# Tuning a nanobody against a RelE/ParE family toxin

The target is a type II toxin-antitoxin system RelE/ParE family toxin from Holophagaceae.

Target sequence: MATLKILFTDRALREMREILGFIAQDNPGAASDLAEQIMKSLDNKARFPKSGRRIPEAPDHPARELILPPCRIFYSMNEKALHVLGLIRSEQQFLLSRLGH

Starting nanobody, numbered sequentially along the chain: QVKLEESGGGLVQAGGSLRLSCAASERSLSRYAMAWFRQAPGAEREFVAVIRGSDRSTYYADSVKGRFTISRDNAKVTVYLQMNNLKREDTAVYFCAVTKFDFFLYIDQTYDYWGQGTQVTVSS

Here is the predicted structure of the unmutated complex.
């Protein structure tokens, strides 16, 4: 029982589908590889939720980030679950509103 | 619009077998991943097995590996779950679910359409 349940916000689901779907149009293999890496990294954070870094743009926010190029993945946790809040490509501008939904 | 209809549940003694079926109403779902989830009373819904839409690869929860087999009939857009060597812990409502997304298939939030569920009860 060392692993938190992973839950996605609606925003995070849409962002994942958009990014992976976009990559898959030109390179399905790259999309598959990235998705596998995302899943493995999230499983790791579900076991070790405090191992992610604080978000540099919002250091006082309890959410954390997982850097998995080309993506930045934002998550928070409580005692029951790890919540994936959003996902952007690394070159995209961070917006604080992304964390509140 | 989209309907998923599960069947094959019932009461079975421990060590026995059941075969669940789930038929999709739309042939447009032939490329979707098709999965089984289950929910015991008072518990959260958990992943059981999936057959991936793109390449038909299969994945299983650790608790059912070696005992359960997922398969599909693309012509009928039907997924099956063969459940062998059933244990009391397998007692649950079993749900069929489908998604056109090809990733994160263990996570129930990725699934677009859900069946109503079929009860499996394993007696000792």
């Amino acid at each position: 029982m060392a692993t938190l349940k992973i839950l996605f916000t609606d925003r995070a689901l849409r962002e994942m589908r958009e990014i992976l779907g976009f990559i898959a149009q030109d390179n399905p293999g790259a999309a598959s590889d990235l998705a596998e890496q995302i899943m493995k990294s999230l499983d790791n954070k579900a076991r070790f939720p405090k191992s992610g870094r604080r978000i540099p743009e919002a250091p006082d926010h309890p959410a954390r980030e997982l850097i998995l190029p080309p993506c930045r993945i934002f998550y928070s946790m409580n005692e029951k679950a790890l919540h994936v809040l959003g996902l952007i490509r690394s070159e995209q501008q961070f917006l604080l509103s992304r964390l509140g939904h | 619009q989209v309907k998923l209809e599960e069947s094959g549940g019932g009461l079975v003694q421990a060590g026995g077998s059941l075969r669940l079926s789930c038929a999709a109403s739309e042939r447009s779902l032939s490329r979707y991943a098709m999965a089984w989830f289950r929910q015991a009373p008072g518990a959260e819904r958990e992943f059981v097995a999936v057959i991936r839409g793109s390449d038909r690869s299969t994945y299983y929860a650790d608790s059912v590996k070696g005992r359960f087999t997922i398969s599909r009939d693309n012509a009928k857009v039907t997924v099956y779950l063969q459940m062998n060597n059933l244990k009391r812990e397998d007692t649950a409502v079993y749900f069929c679910a489908v998604t056109k997304f090809d990733f994160f298939l263990y996570i129930d939030q990725t699934y677009d359409y859900w069946g109503q569920g079929t009860q499996v009860t394993v007696s000792s």

Every structure and binding outcome here is computed, not measured.

## 1. L105F and I107V

Together, L105F and I107V appear to improve predicted binding. Both lie in the binder's CDR3 loop. Val107 rests against target Phe8 as isoleucine did, and position 105 has no stable partner before or after. Binder Phe104 even loses target Leu20, so the contacts do not explain the gain. This candidate becomes the template, the design on which further substitutions are made.

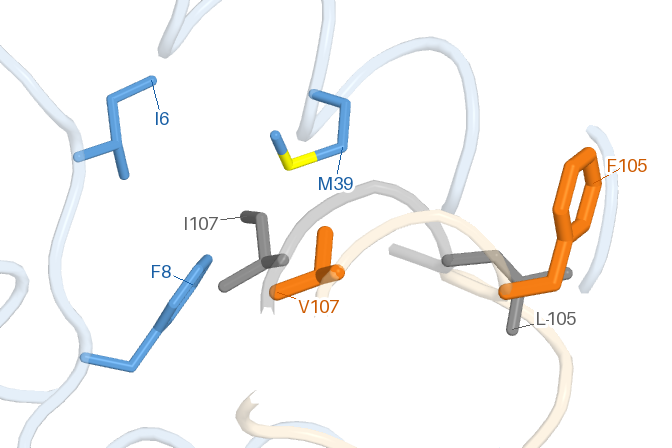
I107V and L105F, with old side chains gray, new ones orange, and target Ile6, Phe8 and Met39 blue. Each close-up shows one of several predicted models, with close polar atoms joined by dashes; the description keeps to bonds found in a majority of the models.

## 2. F101M, Y106G and V107I

If F101M, Y106G and V107I are made in CDR3, the binder is expected to bind worse. Met101 keeps target Arg17 but gives up Met16 and Leu20, while Gly106 only grazes target Met39, where tyrosine packed. Ile107 adds target Ile6 and Met39, but the lost packing plausibly outweighs this. The template stays.

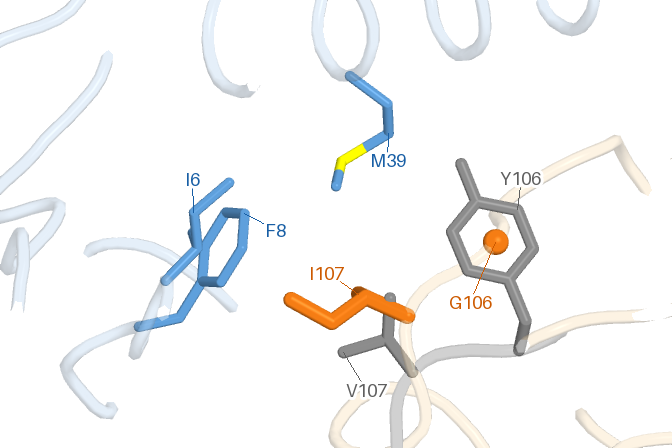
V107I and Y106G beside target Ile6, Phe8 and Met39.

## 3. D112S

Benchmarked against the template, the D112S candidate ranks far lower for predicted binding. Asp112 in CDR3 forms a salt bridge with target Arg17, whereas uncharged serine finds no lasting contact. Binder Thr110 also loses its backbone hydrogen bond to that arginine. New packing elsewhere fails to compensate, suggesting that the charge pair matters greatly. Asp112 is retained.

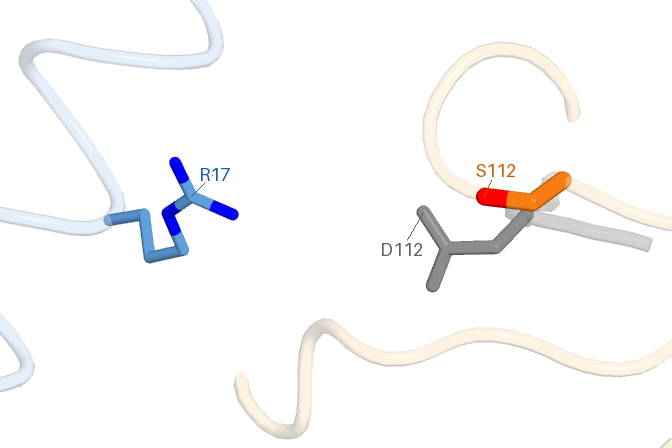
D112S beside target Arg17.

## 4. L29V, F101M and Y106L

The L29V, F101M and Y106L substitutions enhance predicted affinity. Position 29, in CDR1, has no steady contact either way. In CDR3, Met101 loses target Met16 but holds Arg17 and Leu20, and Leu106 preserves the packing against target Met39 that glycine could not.

Elsewhere, binder Phe105 reaches target Leu20 and binder Tyr59 meets target Lys40. Target Lys5 trades a salt bridge with framework Glu44 for a backbone hydrogen bond with binder Arg45. No substitution can take sole credit, and all three enter the template.

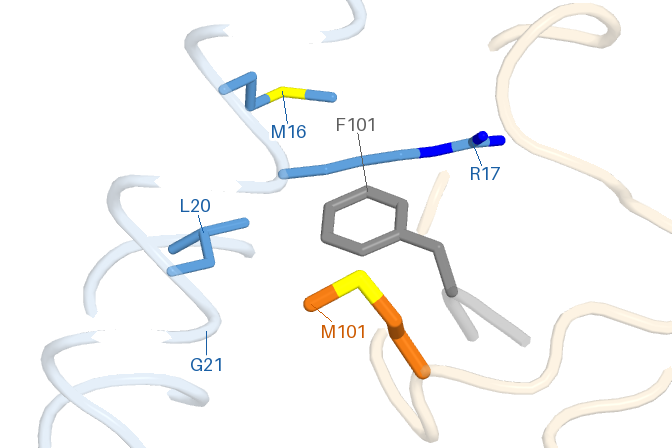
F101M beside target Met16, Arg17, Leu20 and Gly21.

## 5. F103Y and Y111F

If the binder takes on F103Y and Y111F in CDR3, its engagement is predicted to be impaired. Tyr103 covers the same target residues as phenylalanine: Leu20, Ala31, Ser32 and Ala35. Phe111 loses tyrosine's faint touch on target Arg17, binder Met101 leaves Leu20, and binder Thr110 loses its backbone hydrogen bond. A hydroxyl at 103 may suit this largely nonpolar patch poorly, though either substitution could be responsible. Neither is kept.

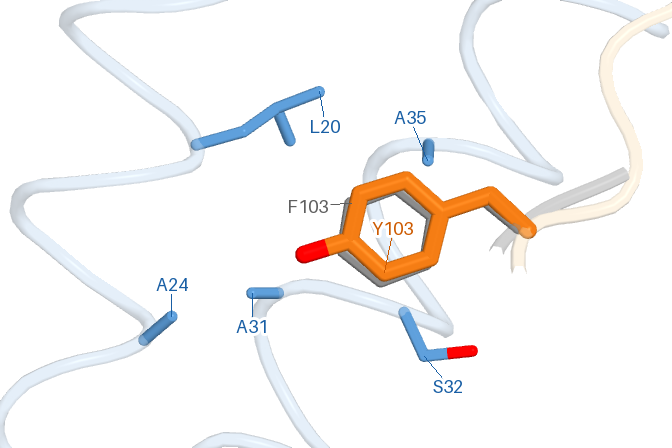
F103Y beside target Leu20, Ala24, Ala31, Ser32 and Ala35.

## 6. F104L

F104L appears to improve modelled binding. In the template, CDR3 Phe104 lies against target Glu36, whereas leucine only brushes Glu36 and Met39. A large nonpolar ring may be a poor neighbour for that carboxylate, but the contacts offer no clear explanation. The backbone hydrogen bond between binder Thr110 and target Arg17 disappears here too, so it seems dispensable. Leu104 joins the template.

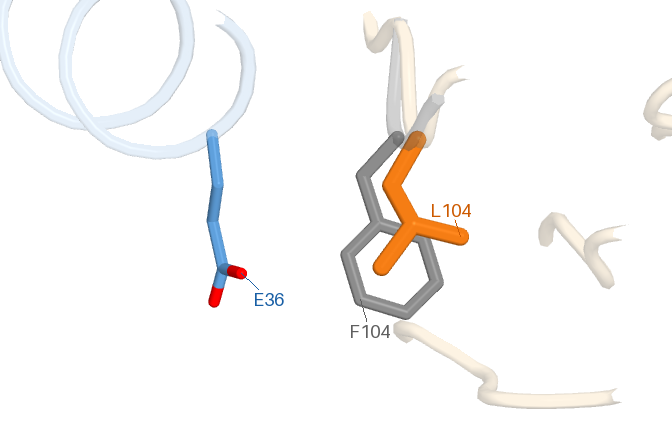
F104L beside target Glu36.

## 7. R52N, V107I and Q109I

If R52N, V107I and Q109I are made, the binder is expected to bind far worse. The candidate cannot be placed reliably, leaving only the template's contacts as evidence. There, CDR2 Arg52 hydrogen-bonds to target Ser32, and binder Val107 nestles against target Ile6, Phe8 and Met39. Binder Gln109 lies along target Leu7 and Phe8 and hydrogen-bonds to the Phe8 backbone. An isoleucine side chain cannot make that bond, which is one possible cause. The template is unchanged.

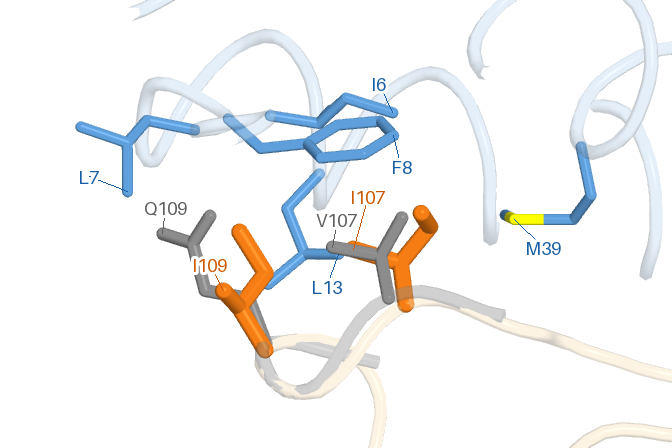
Q109I and V107I overlaid on the template's pose, near target Ile6, Leu7, Phe8, Leu13 and Met39.

## 8. V107T

Compared with the template, the V107T candidate ranks far lower for predicted binding, and its placement is uncertain. Threonine has nearly valine's shape but exchanges a methyl for a hydroxyl. Burying that polar group against target Ile6, Phe8 and Met39 is probably costly, since it would shed water without an obvious replacement partner. Val107 stays.

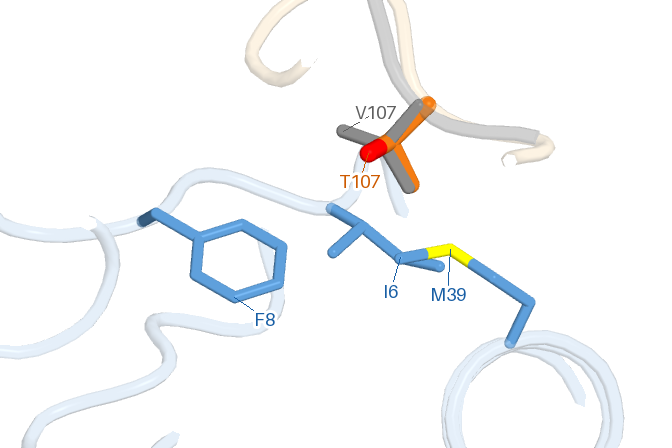
V107T overlaid on the template's pose, near target Ile6, Phe8 and Met39.

## 9. T110Y

The T110Y substitution sharply reduces predicted affinity, and no dependable complex emerges. Thr110 in CDR3 lightly touches target Leu13, Met16, Arg17 and Met39. Light contact need not mean spare room, and a tyrosine ring may simply not fit among these neighbours. The candidate is dropped.

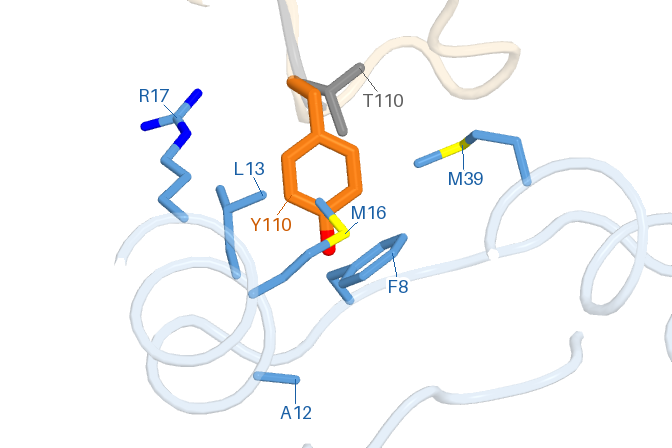
T110Y overlaid on the template's pose, near target Leu13, Met16, Arg17 and Met39.

## 10. Q109F

If the binder takes on Q109F, its engagement is predicted to be severely impaired, with no trustworthy binding geometry. Like isoleucine earlier, phenylalanine cannot reproduce glutamine's hydrogen bond to the backbone of target Phe8. This lone substitution strengthens the case that the bond matters, although bulk may also contribute. Gln109 remains.

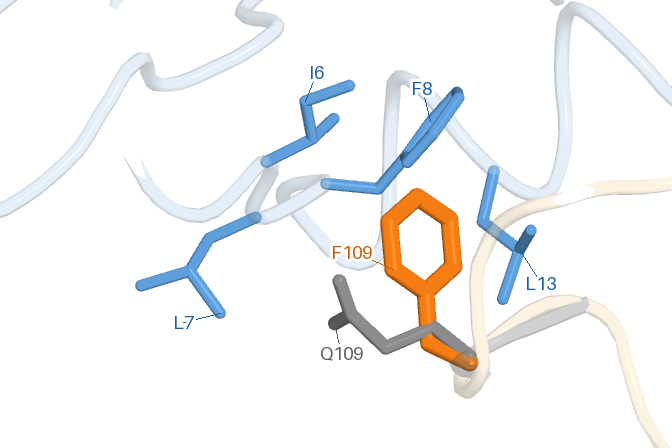
Q109F overlaid on the template's pose, near target Ile6, Leu7, Phe8 and Leu13.

## 11. L106M

L106M appears to impair computed binding. Both side chains pack against target Met39, so the visible differences lie elsewhere. Target Lys5 regains its salt bridge with binder Glu44, but loses one with binder Asp108 and the hydrogen bond with Arg45. Binder Tyr59 also leaves target Lys40. The longer, unbranched methionine may shift how the binder sits. Leu106 is kept.

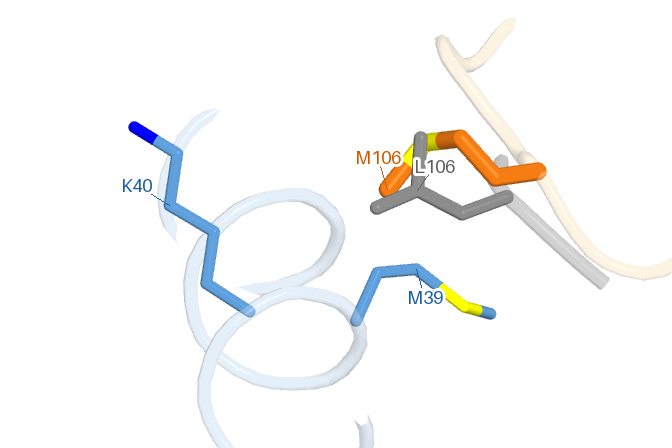
L106M beside target Met39 and Lys40.

## 12. M101Y

If M101Y is made, the binder is expected to bind worse. Tyrosine keeps target Arg17 but misses Leu20, which methionine reaches in the template and phenylalanine reached earlier. Losing this hydrophobic contact may explain the decline, which comes even though binder Thr110 recovers its backbone hydrogen bond. Met101 stays.

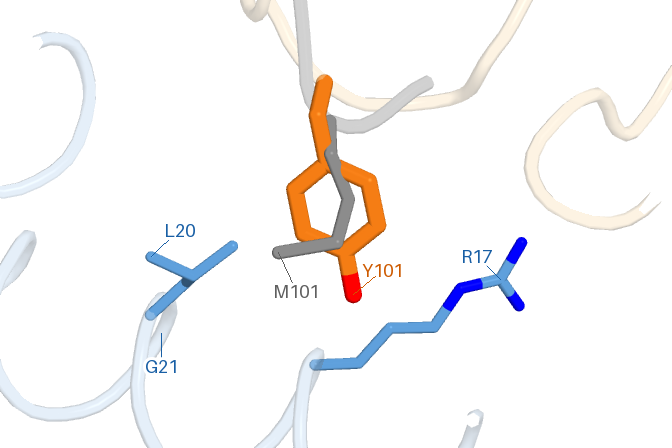
M101Y beside target Arg17, Leu20 and Gly21.

## 13. T110S

Set against the template, the T110S candidate ranks far lower for predicted binding and has no well-defined placement. Serine removes only a methyl group from the residue beside target Leu13, Met16, Arg17 and Met39. Since larger and smaller replacements both fare badly, threonine may provide a close fit or shape the loop. Its faint contacts alone do not account for so large an effect. Thr110 is retained.

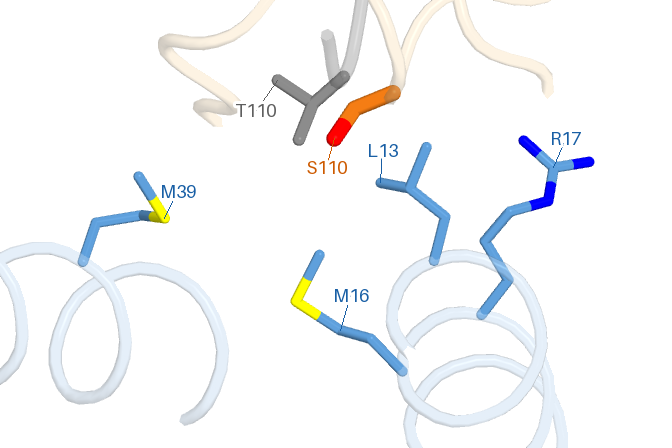
T110S overlaid on the template's pose, near target Leu13, Met16, Arg17 and Met39.

## 14. F103V, V107S and T110M

The F103V, V107S and T110M substitutions greatly reduce predicted affinity, leaving the binder's position unresolved. Valine probably cannot cover the patch around target Leu20 and Ala35 as Phe103 does. Ser107 again brings a hydroxyl to a hydrophobic site, and Met110 alters a position already found sensitive. Any of these could contribute, and none is carried forward.

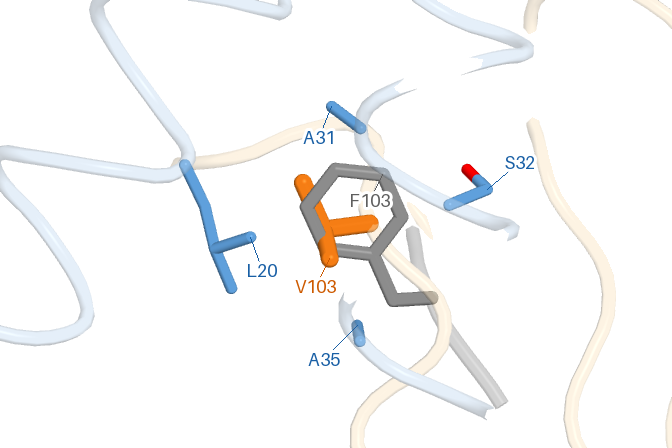
F103V overlaid on the template's pose, near target Leu20, Ala31, Ser32 and Ala35.

## 15. R52H

If the binder takes on R52H in CDR2, its engagement is predicted to weaken. Histidine still hydrogen-bonds to target Ser32, and binder Thr110 regains its backbone bond to target Arg17. The contacts therefore leave the decline unexplained. Arg52 remains.

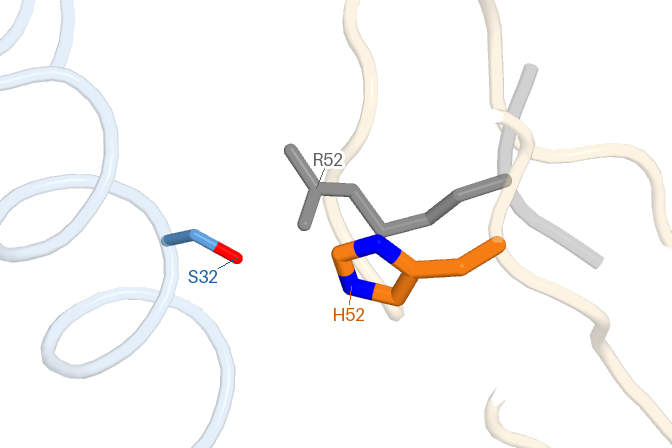
R52H beside target Ser32.

## 16. Y59S, F103L and F105W

Together, Y59S, F103L and F105W appear to impair predicted binding severely, and no reliable arrangement is found. In the template, CDR2 Tyr59 leans on target Lys40, Phe103 covers its helical patch, and Phe105 packs against target Met16, Leu20 and Met39. Removing two aromatic rings and enlarging the third may spoil this fit, though the effects cannot be separated. The template stands.

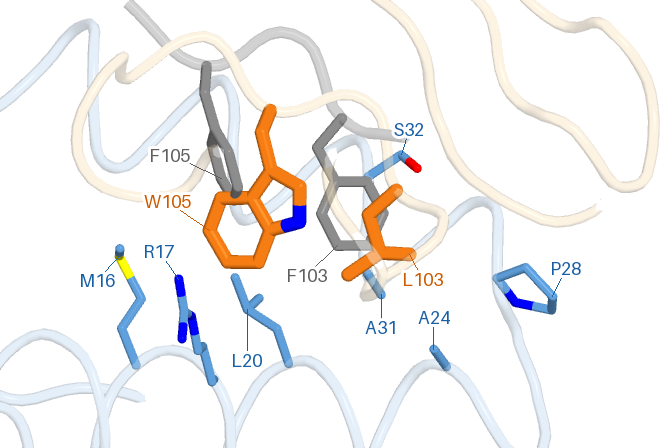
F103L and F105W overlaid on the template's pose, near target Met16, Leu20, Ala31 and Ser32.

## What the predictions favor

The best design is candidate 6, which carries L29V, F101M, F104L, L105F, Y106L and I107V and is predicted to bind far better than the starting nanobody.

Its sequence: QVKLEESGGGLVQAGGSLRLSCAASERSVSRYAMAWFRQAPGAEREFVAVIRGSDRSTYYADSVKGRFTISRDNAKVTVYLQMNNLKREDTAVYFCAVTKMDFLFLVDQTYDYWGQGTQVTVSS

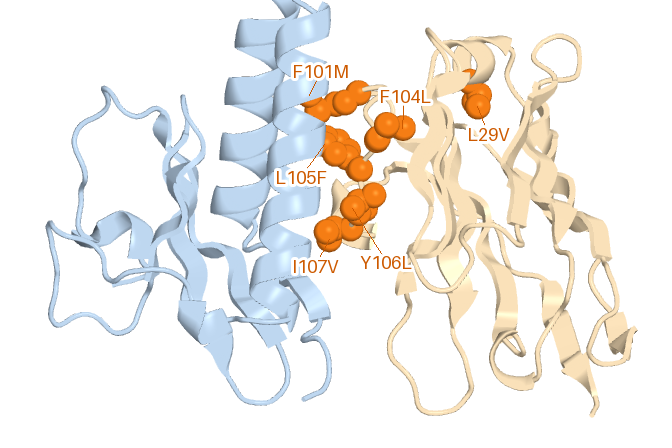
The final complex, with the target pale blue, the binder pale orange, and side chains that differ from the start as orange spheres.

Against this target, the predictions favor a hydrophobic CDR3 surface. Binder Met101, Phe103 and Phe105 surround target Leu20, Leu106 meets target Met39, and a small nonpolar Val107 fits against target Ile6, Phe8 and Met39.

They also favor specific polar anchors, above all an acidic Asp112 for target Arg17 and a hydrogen-bonding Gln109 for the backbone of target Phe8. Binder Asp108 and Arg45 engage target Lys5, while CDR2 Arg52 and Tyr59 meet target Ser32 and Lys40. Threonine is preferred at 110 despite its light contacts, and leucine over phenylalanine at 104.

The changes most clearly to avoid are removing the charge at 112, adding polarity at 107, making 109 hydrophobic and resizing 110. Tyrosine at 101, methionine at 106 and histidine at 52 carry smaller predicted costs.